# Refining a helical minibinder against RimP

The starting design is a 68-residue helical minibinder whose first two helices rest against strands and loops of its target, the ribosome maturation factor RimP from Bacteroidota.

Target sequence: MISKELVNQHIEEWINNKPFFLVDLNISTDLRIAIEIESVEGNVSIDDCADLSKHVESCLNTLDADFSLDVSSAGIGQPFKVFRQYQKHLGEAVDVRLKNGQKLTGTLLNCDEEKFCLSVQRKVKPEGAKRPKLVEQQECYTHEETVSVSSKIIF

Starting design: SRERRKRELLLLMRERHQELNKEARVNFAVEAQPYVVMIEEEDLSDEELDEIRRRVEEIYEKYKRLAQ

Predicted complex (target, then binder):
Amino acid sequence: MISKELVNQHIEEWINNKPFFLVDLNISTDLRIAIEIESVEGNVSIDDCADLSKHVESCLNTLDADFSLDVSSAGIGQPFKVFRQYQKHLGEAVDVRLKNGQKLTGTLLNCDEEKFCLSVQRKVKPEGAKRPKLVEQQECYTHEETVSVSSKIIF
Amino acid sequence: SRERRKRELLLLMRERHQELNKEARVNFAVEAQPYVVMIEEEDLSDEELDEIRRRVEEIYEKYKRLAQ
């Protein structure tokens, strides 16, 4: 029987000593298997996806079951799904959407399993000033209060 | 043109950021962040763009040195 646990074992075999990590694994009831990976540094190539697909297919073809397999890279600008994506993007600009409807853009400073912190530039008007000024503020948010975090290329 | 110079300056900042290790990248990005906002939102003279370039290079050299 094809299960998430079995497919994950074969993904981990392939990842061993390679600079990739699993972002998402979905298996539908009709055995449509979707695997998303990301590179520790830089980008996942088409060849990397094909190589993982070939590995997983060869392992699963020993079973008497029909399946389909799709391997892709996590998309640029797509919401982060795993902690390793936060770690990869430390020091980079991110777009954040909070459950309270707030949207933020800032530099990702740090992260752990419960929260992340941003450096944001906010316009504030100090008492007595005629014009607002940019002030750097460090703000932390829990993953629980966050809808999404995604990378933003400043260019 | 002015817009070309702004674009070239942002590309320089990206290049410098990518040359640093992870800890230094965070520090560089935080200290350089106001200049990104200035480039995107203000009418900057050629002299102001030159000054921002010098500041960016100083920030880069600072964190490159501290990372060694």

On the binder's helix 1, Leu10 and Leu11 meet the target's hydrophobic tail, Ile154 and Phe155, while His17 hydrogen-bonds to the backbone of target Gly91. Helix 2 runs across the strands. Its Ala29 sits against target Gly91 and Thr107, Gln33 hydrogen-bonds to target Thr107 and Ser119, Val37 touches target Gln121 and Leu134, and Glu41 forms a salt bridge with target Lys123.

Every structure and outcome here is a computed prediction, with no affinity measurement behind it. Each step alters the working design, the best found so far, and is judged against it.

## 1. Ala29Leu

With Ala29Leu, on helix 2, the ranking is about the same. Leucine gives up alanine's contact with target Gly91, keeps Thr107 and reaches Glu92, Ile154 and Phe155. The binder shifts, however, and its His17 and Gln33 lose hydrogen bonds to the target backbone. Gains and losses may cancel, and the working design keeps alanine.

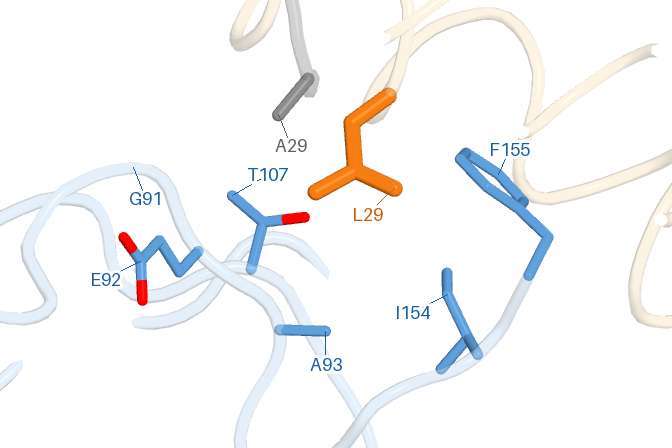
Ala29Leu near target Gly91, Thr107 and Phe155, with the old side chain gray, the new one orange and target residues blue. Here and below, any dashes link polar atoms that lie close in one sampled model; some don't hold up in repeat predictions, and the text doesn't count them.

## 2. Ala29Pro

Ala29Pro ranks lower. Where alanine lay against target Gly91 and Thr107, the proline variant cannot be placed reliably. Proline lacks the backbone amide hydrogen that a helix uses, so it probably distorts this stretch. The change is dropped.

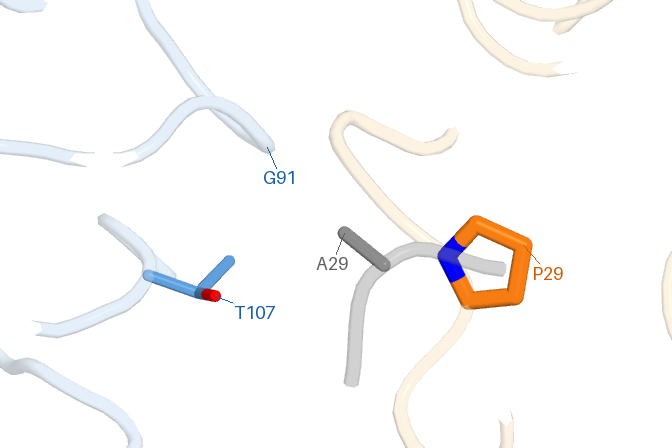
Ala29Pro laid onto the earlier design's pose, beside target Gly91 and Thr107.

## 3. Val37Ile

Predicted affinity rises with Val37Ile, farther along helix 2. Isoleucine touches the same target residues, Gln121 and Leu134, and its extra carbon may fill the space more snugly. Elsewhere, binder Met13, His17 and Phe28 gain contact with target Phe155, while binder Gln33 loses its bonds to the target backbone. Ile37 joins the working design.

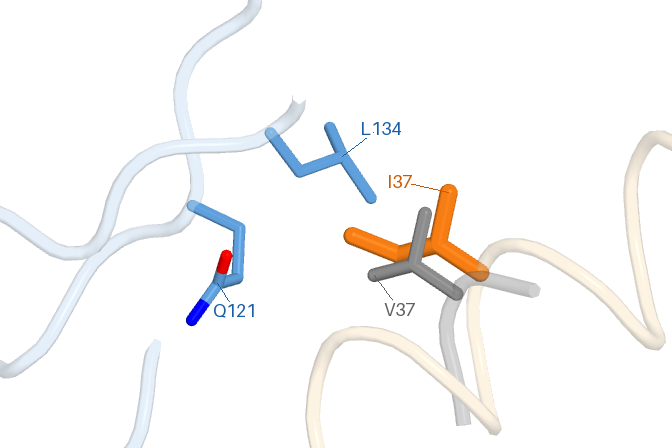
Val37Ile with target Gln121 and Leu134.

## 4. Ala29Gly

Ala29Gly scores far below the working design. Alanine now only grazes target Gly91, Thr107 and Phe155, yet without its methyl group no dependable binding arrangement emerges. Such light contacts suggest that the larger cost is glycine's flexibility, which tends to destabilize helices. Alanine stays.

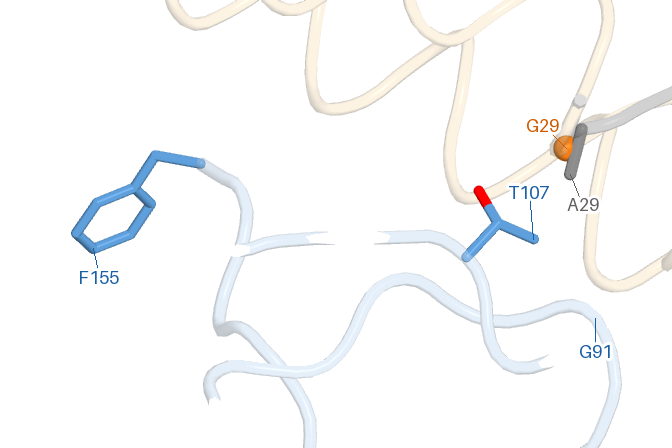
Ala29Gly near target Gly91, Thr107 and Phe155.

## 5. His17Asn and Glu41His

Together, His17Asn and Glu41His make predicted binding much weaker. On helix 1, His17 bonded to the backbone of target Gly91 and touched Phe155; on helix 2, Glu41 paired with target Lys123. The variant's position is now uncertain. Shorter asparagine may miss the bond, and histidine removes a negative charge, but the effects cannot be separated. Neither change is kept.

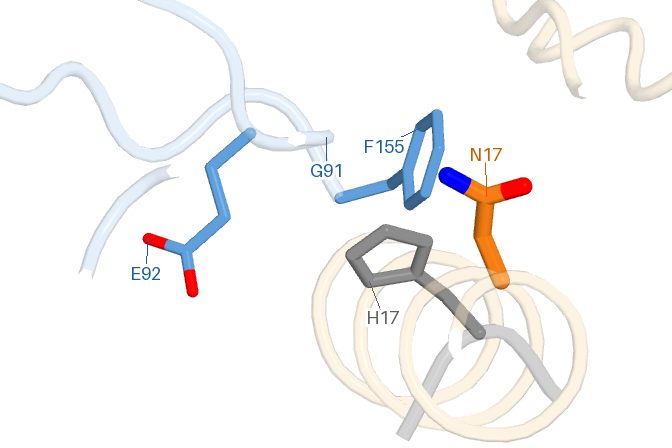
His17Asn overlaid on the earlier design's pose, with target Gly91, Glu92 and Phe155.

## 6. Pro34Lys

Pro34Lys ranks higher and is carried forward. Lysine rests against target Gln121 as proline did, and neighboring binder Gln33 recovers its hydrogen bond to the backbone of target Ser119, although binder Leu10 and Val26 lose some packing. Removing a proline from within helix 2 plausibly allows a more regular helix, so the gain may owe little to lysine's charge.

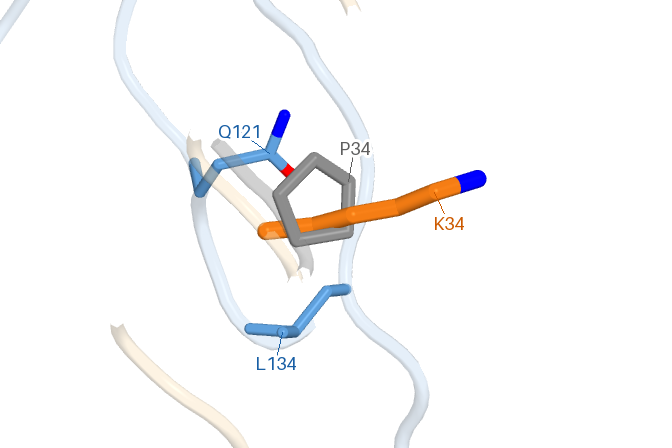
Pro34Lys beside target Gln121 and Leu134.

## 7. Ala29Met

The Ala29Met variant is expected to be a stronger binder. Alanine's glancing contacts give way to firm packing against target Thr107 and Phe155. Binder Leu10 also regains that phenylalanine as binder Phe28 leaves it. Methionine suits a helix and, being unbranched, may fit more easily than leucine, though leucine was tried in an earlier background. The working design takes Met29.

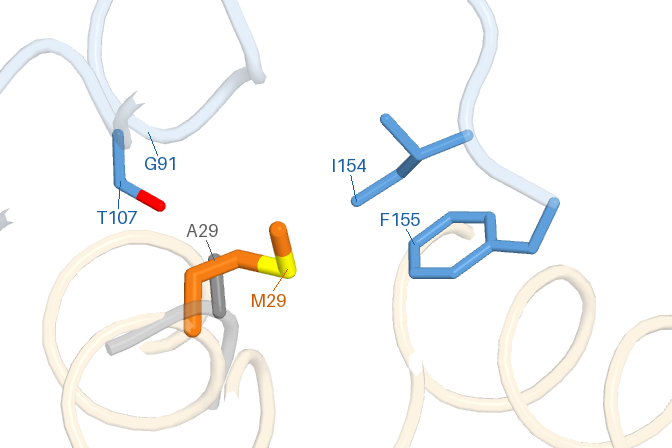
Ala29Met among target Gly91, Thr107, Ile154 and Phe155.

## 8. Arg25Tyr and Gln33Leu

The helix 2 pair Arg25Tyr and Gln33Leu scores above the working design. Arginine only brushed target Gly91 and Glu92, whereas tyrosine lies against both and hydrogen-bonds to Glu92. Leucine trades glutamine's hydrogen bonds to target Thr107 and Ser119 for packing against Thr105 and Gly106, while retaining Gln121. The backbone of binder Met29 also gains a bond to target Thr107.

Glycines leave the target's backbone exposed, and a ring or a nonpolar side chain may cover such patches well. Both changes are kept, though neither can be credited alone.

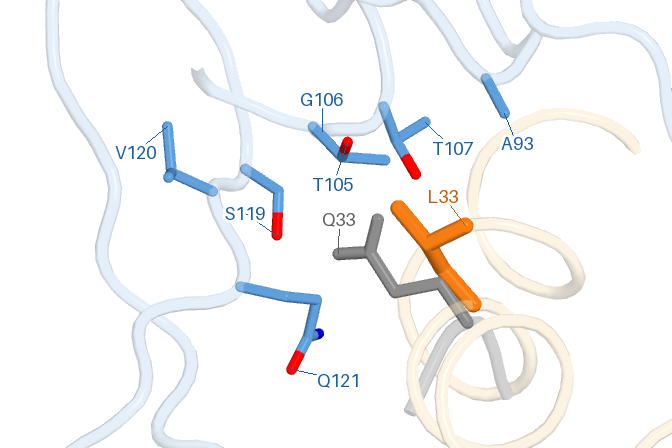
Gln33Leu with target Thr105, Gly106, Thr107, Ser119 and Gln121.

## 9. Leu11Lys

Leu11Lys leaves predicted affinity about level. On helix 1, leucine lay against target Phe155, which lysine scarcely reaches, and binder Arg14 loses contact with the same ring. This packing appears to contribute little. The working design retains leucine.

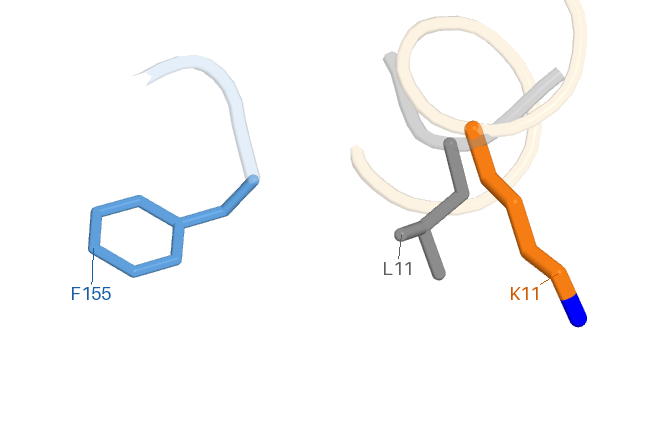
Leu11Lys next to target Phe155.

## 10. Glu48Phe

Predicted affinity falls with Glu48Phe, on helix 3. Neither side chain makes lasting contact with the target. Binder Arg14 slips off target Phe155, but that carried no penalty in step 9, so the contacts do not explain the result. An exposed hydrophobic ring may simply suit the binder poorly, and glutamate stays.

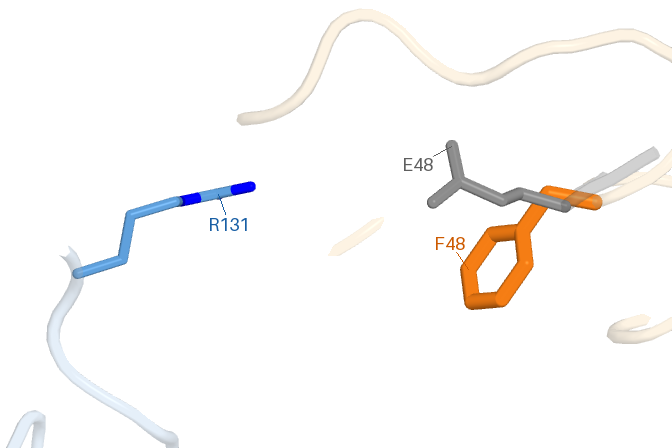
Glu48Phe shown with target Arg131.

## 11. Arg14Trp and Ile37Arg

Combining Arg14Trp and Ile37Arg gives a design that ranks lower. On helix 1, tryptophan touches target Phe155 as arginine did. At binder position 37, arginine keeps target Leu134 but exchanges packing against Thr105 and Gln121 for a hydrogen bond to the Gln121 backbone. Losing isoleucine's compact fit is a plausible cause, although tryptophan could also be responsible. Both changes are discarded.

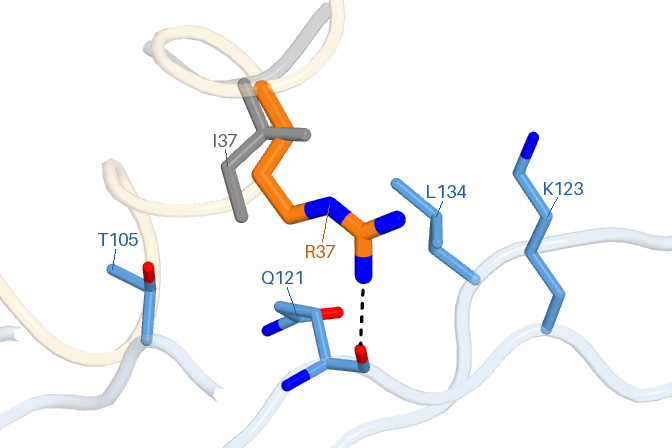
Ile37Arg near target Thr105, Gln121, Lys123 and Leu134.

## 12. Val30Asn and Leu33Glu

With Val30Asn and Leu33Glu, predicted binding is far weaker. Valine covered target Thr107 and Ser119, and leucine covered Thr105, Gly106 and Gln121; the variant has no convincing placement. Burying an amide and a charge at the center of helix 2 probably costs too much in lost contact with water, though each one's share is unknown. The working design is unchanged.

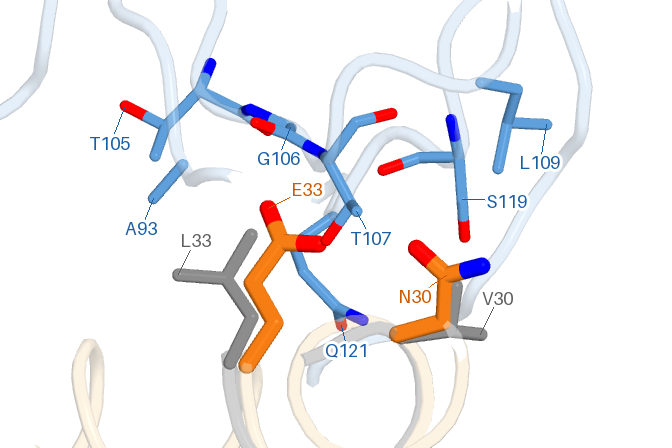
Val30Asn and Leu33Glu laid onto the earlier design's pose, with target Thr105, Gly106, Thr107, Ser119 and Gln121.

## 13. His17Phe

His17Phe ranks far lower. Histidine bonded to the backbone of target Gly91 and leaned on Glu92, but phenylalanine has no ring nitrogen to make that bond and hardly meets either residue. Binder Tyr25 also loses its hold on target Glu92, and binder Met29 its backbone bond to target Thr107. Histidine seems to position the surrounding interface, and it remains.

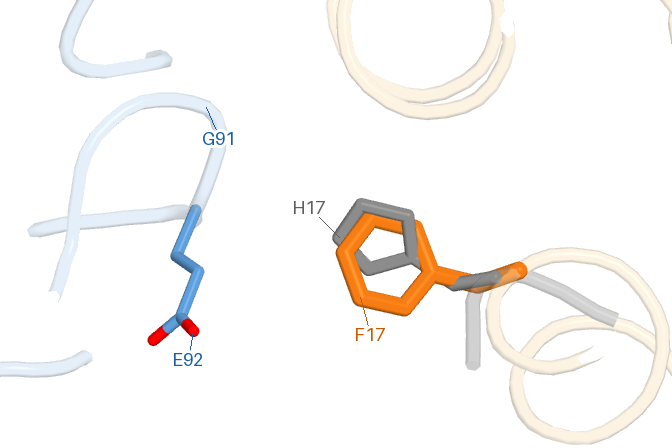
His17Phe beside target Gly91 and Glu92.

## 14. Leu33Tyr

The Leu33Tyr variant is expected to be a weaker binder. Tyrosine leaves leucine's patch on target Thr105, Gly106 and Gln121 and meets Ile154 instead. Other contacts rearrange around the target's tail, and binder Met29 loses its backbone bond to target Thr107. The ring is probably too bulky for the original patch, and leucine is retained.

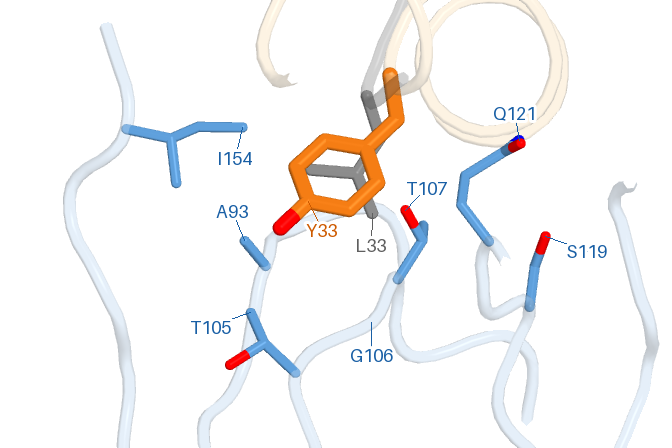
Leu33Tyr among target Thr105, Gly106, Gln121 and Ile154.

## 15. Leu11Ser

Leu11Ser scores about even with the working design. Serine loses leucine's contact with target Phe155, while binder Arg14 swaps that ring for a hydrogen bond to the backbone of target Ile154. As with lysine, the result suggests a tolerant position at the rim of the interface. The change is not adopted.

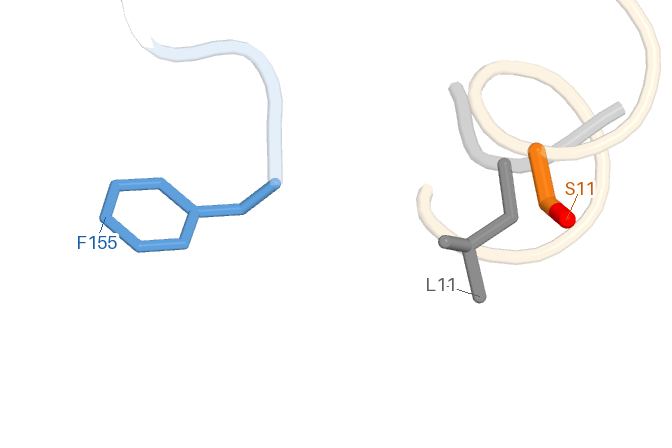
Leu11Ser with target Phe155.

## 16. Glu41Asp

Predicted binding holds roughly steady with Glu41Asp. The shorter acid loses the salt bridge to target Lys123 and only just reaches it. The close pairing therefore seems dispensable, perhaps because a nearby negative charge still attracts the lysine. The working design keeps glutamate.

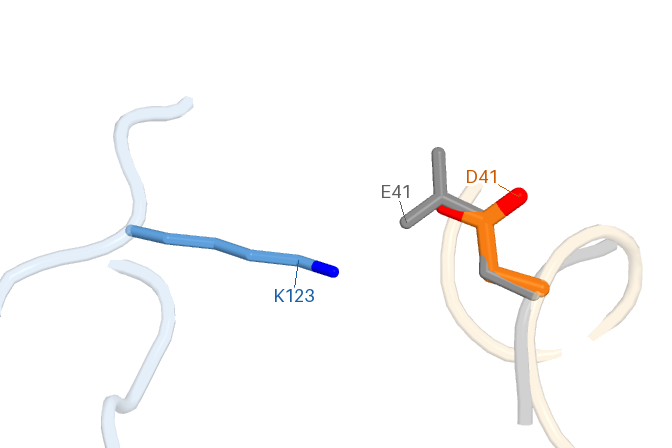
Glu41Asp near target Lys123.

## 17. Glu41Tyr

Predicted affinity falls sharply with Glu41Tyr. The acid that paired with target Lys123 is gone, and the complex can no longer be modelled with confidence. Since aspartate is tolerated without the salt bridge, the likelier cause is the loss of charge, the added bulk, or both. Tyrosine is rejected.

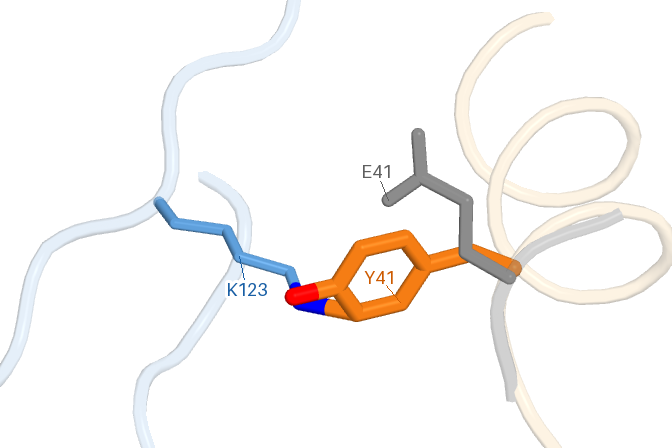
Glu41Tyr with target Lys123.

## 18. Leu10Phe

Leu10Phe, on helix 1, scores below the working design. Leucine contacts both target Ile154 and Phe155, whereas phenylalanine keeps only Ile154. A flat, rigid ring may fit this tail less well than a branched aliphatic side chain. Leucine stays.

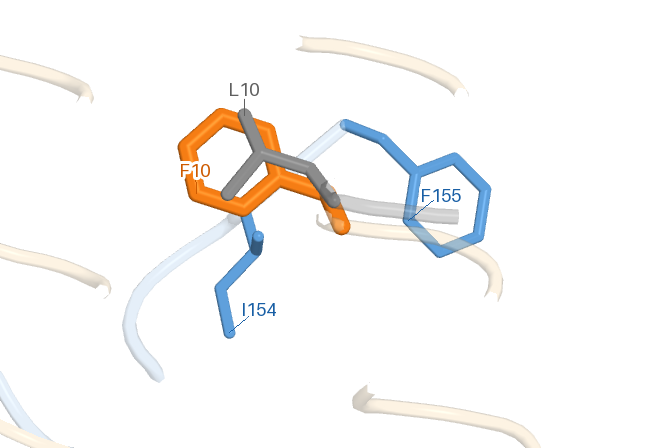
Leu10Phe beside target Ile154 and Phe155.

## The final design

The best design overall is the one reached in step 8, carrying Arg25Tyr, Ala29Met, Gln33Leu, Pro34Lys and Val37Ile. It ranks far higher than the start, and its interface is predicted with confidence.

Final sequence: SRERRKRELLLLMRERHQELNKEAYVNFMVEALKYVIMIEEEDLSDEELDEIRRRVEEIYEKYKRLAQ

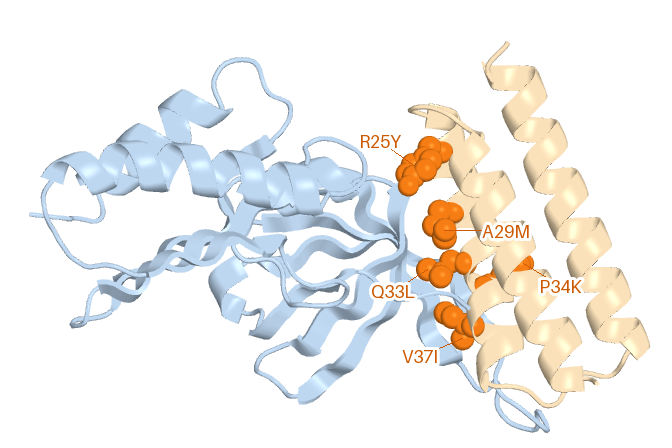
The whole final complex, with the target pale blue, the binder pale orange and side chains that differ from the start as orange spheres.

## What RimP wants from a binder

The predictions favor a regular helix 2 with a largely nonpolar face toward the target's strands. Binder Met29, Val30, Leu33 and Ile37 cover the surface formed by target Thr105, Gly106, Thr107, Ser119, Gln121 and Leu134. Medium-sized hydrophobic side chains appear to suit it, even though many of its residues are polar.

Around that center, the favored design uses His17 to hydrogen-bond to the backbone of target Gly91, with binder Tyr25, introduced alongside Leu33, bonding to target Glu92. Leucine at binder position 10 spans the target's hydrophobic tail, and either acid serves at position 41, near target Lys123. Binder Glu40 and Glu42 add modelled salt bridges to target Lys152 and Arg131, though neither was varied. Binder position 11 tolerates polar replacements.

The predictions disfavor proline or glycine at binder position 29, proline at 34, and the aromatic replacements tried at 10, 17, 33, 41 and 48. Paired changes also suggest, less directly, avoiding polar or charged side chains at 30, 33 and 37, where compact nonpolar packing ranks best.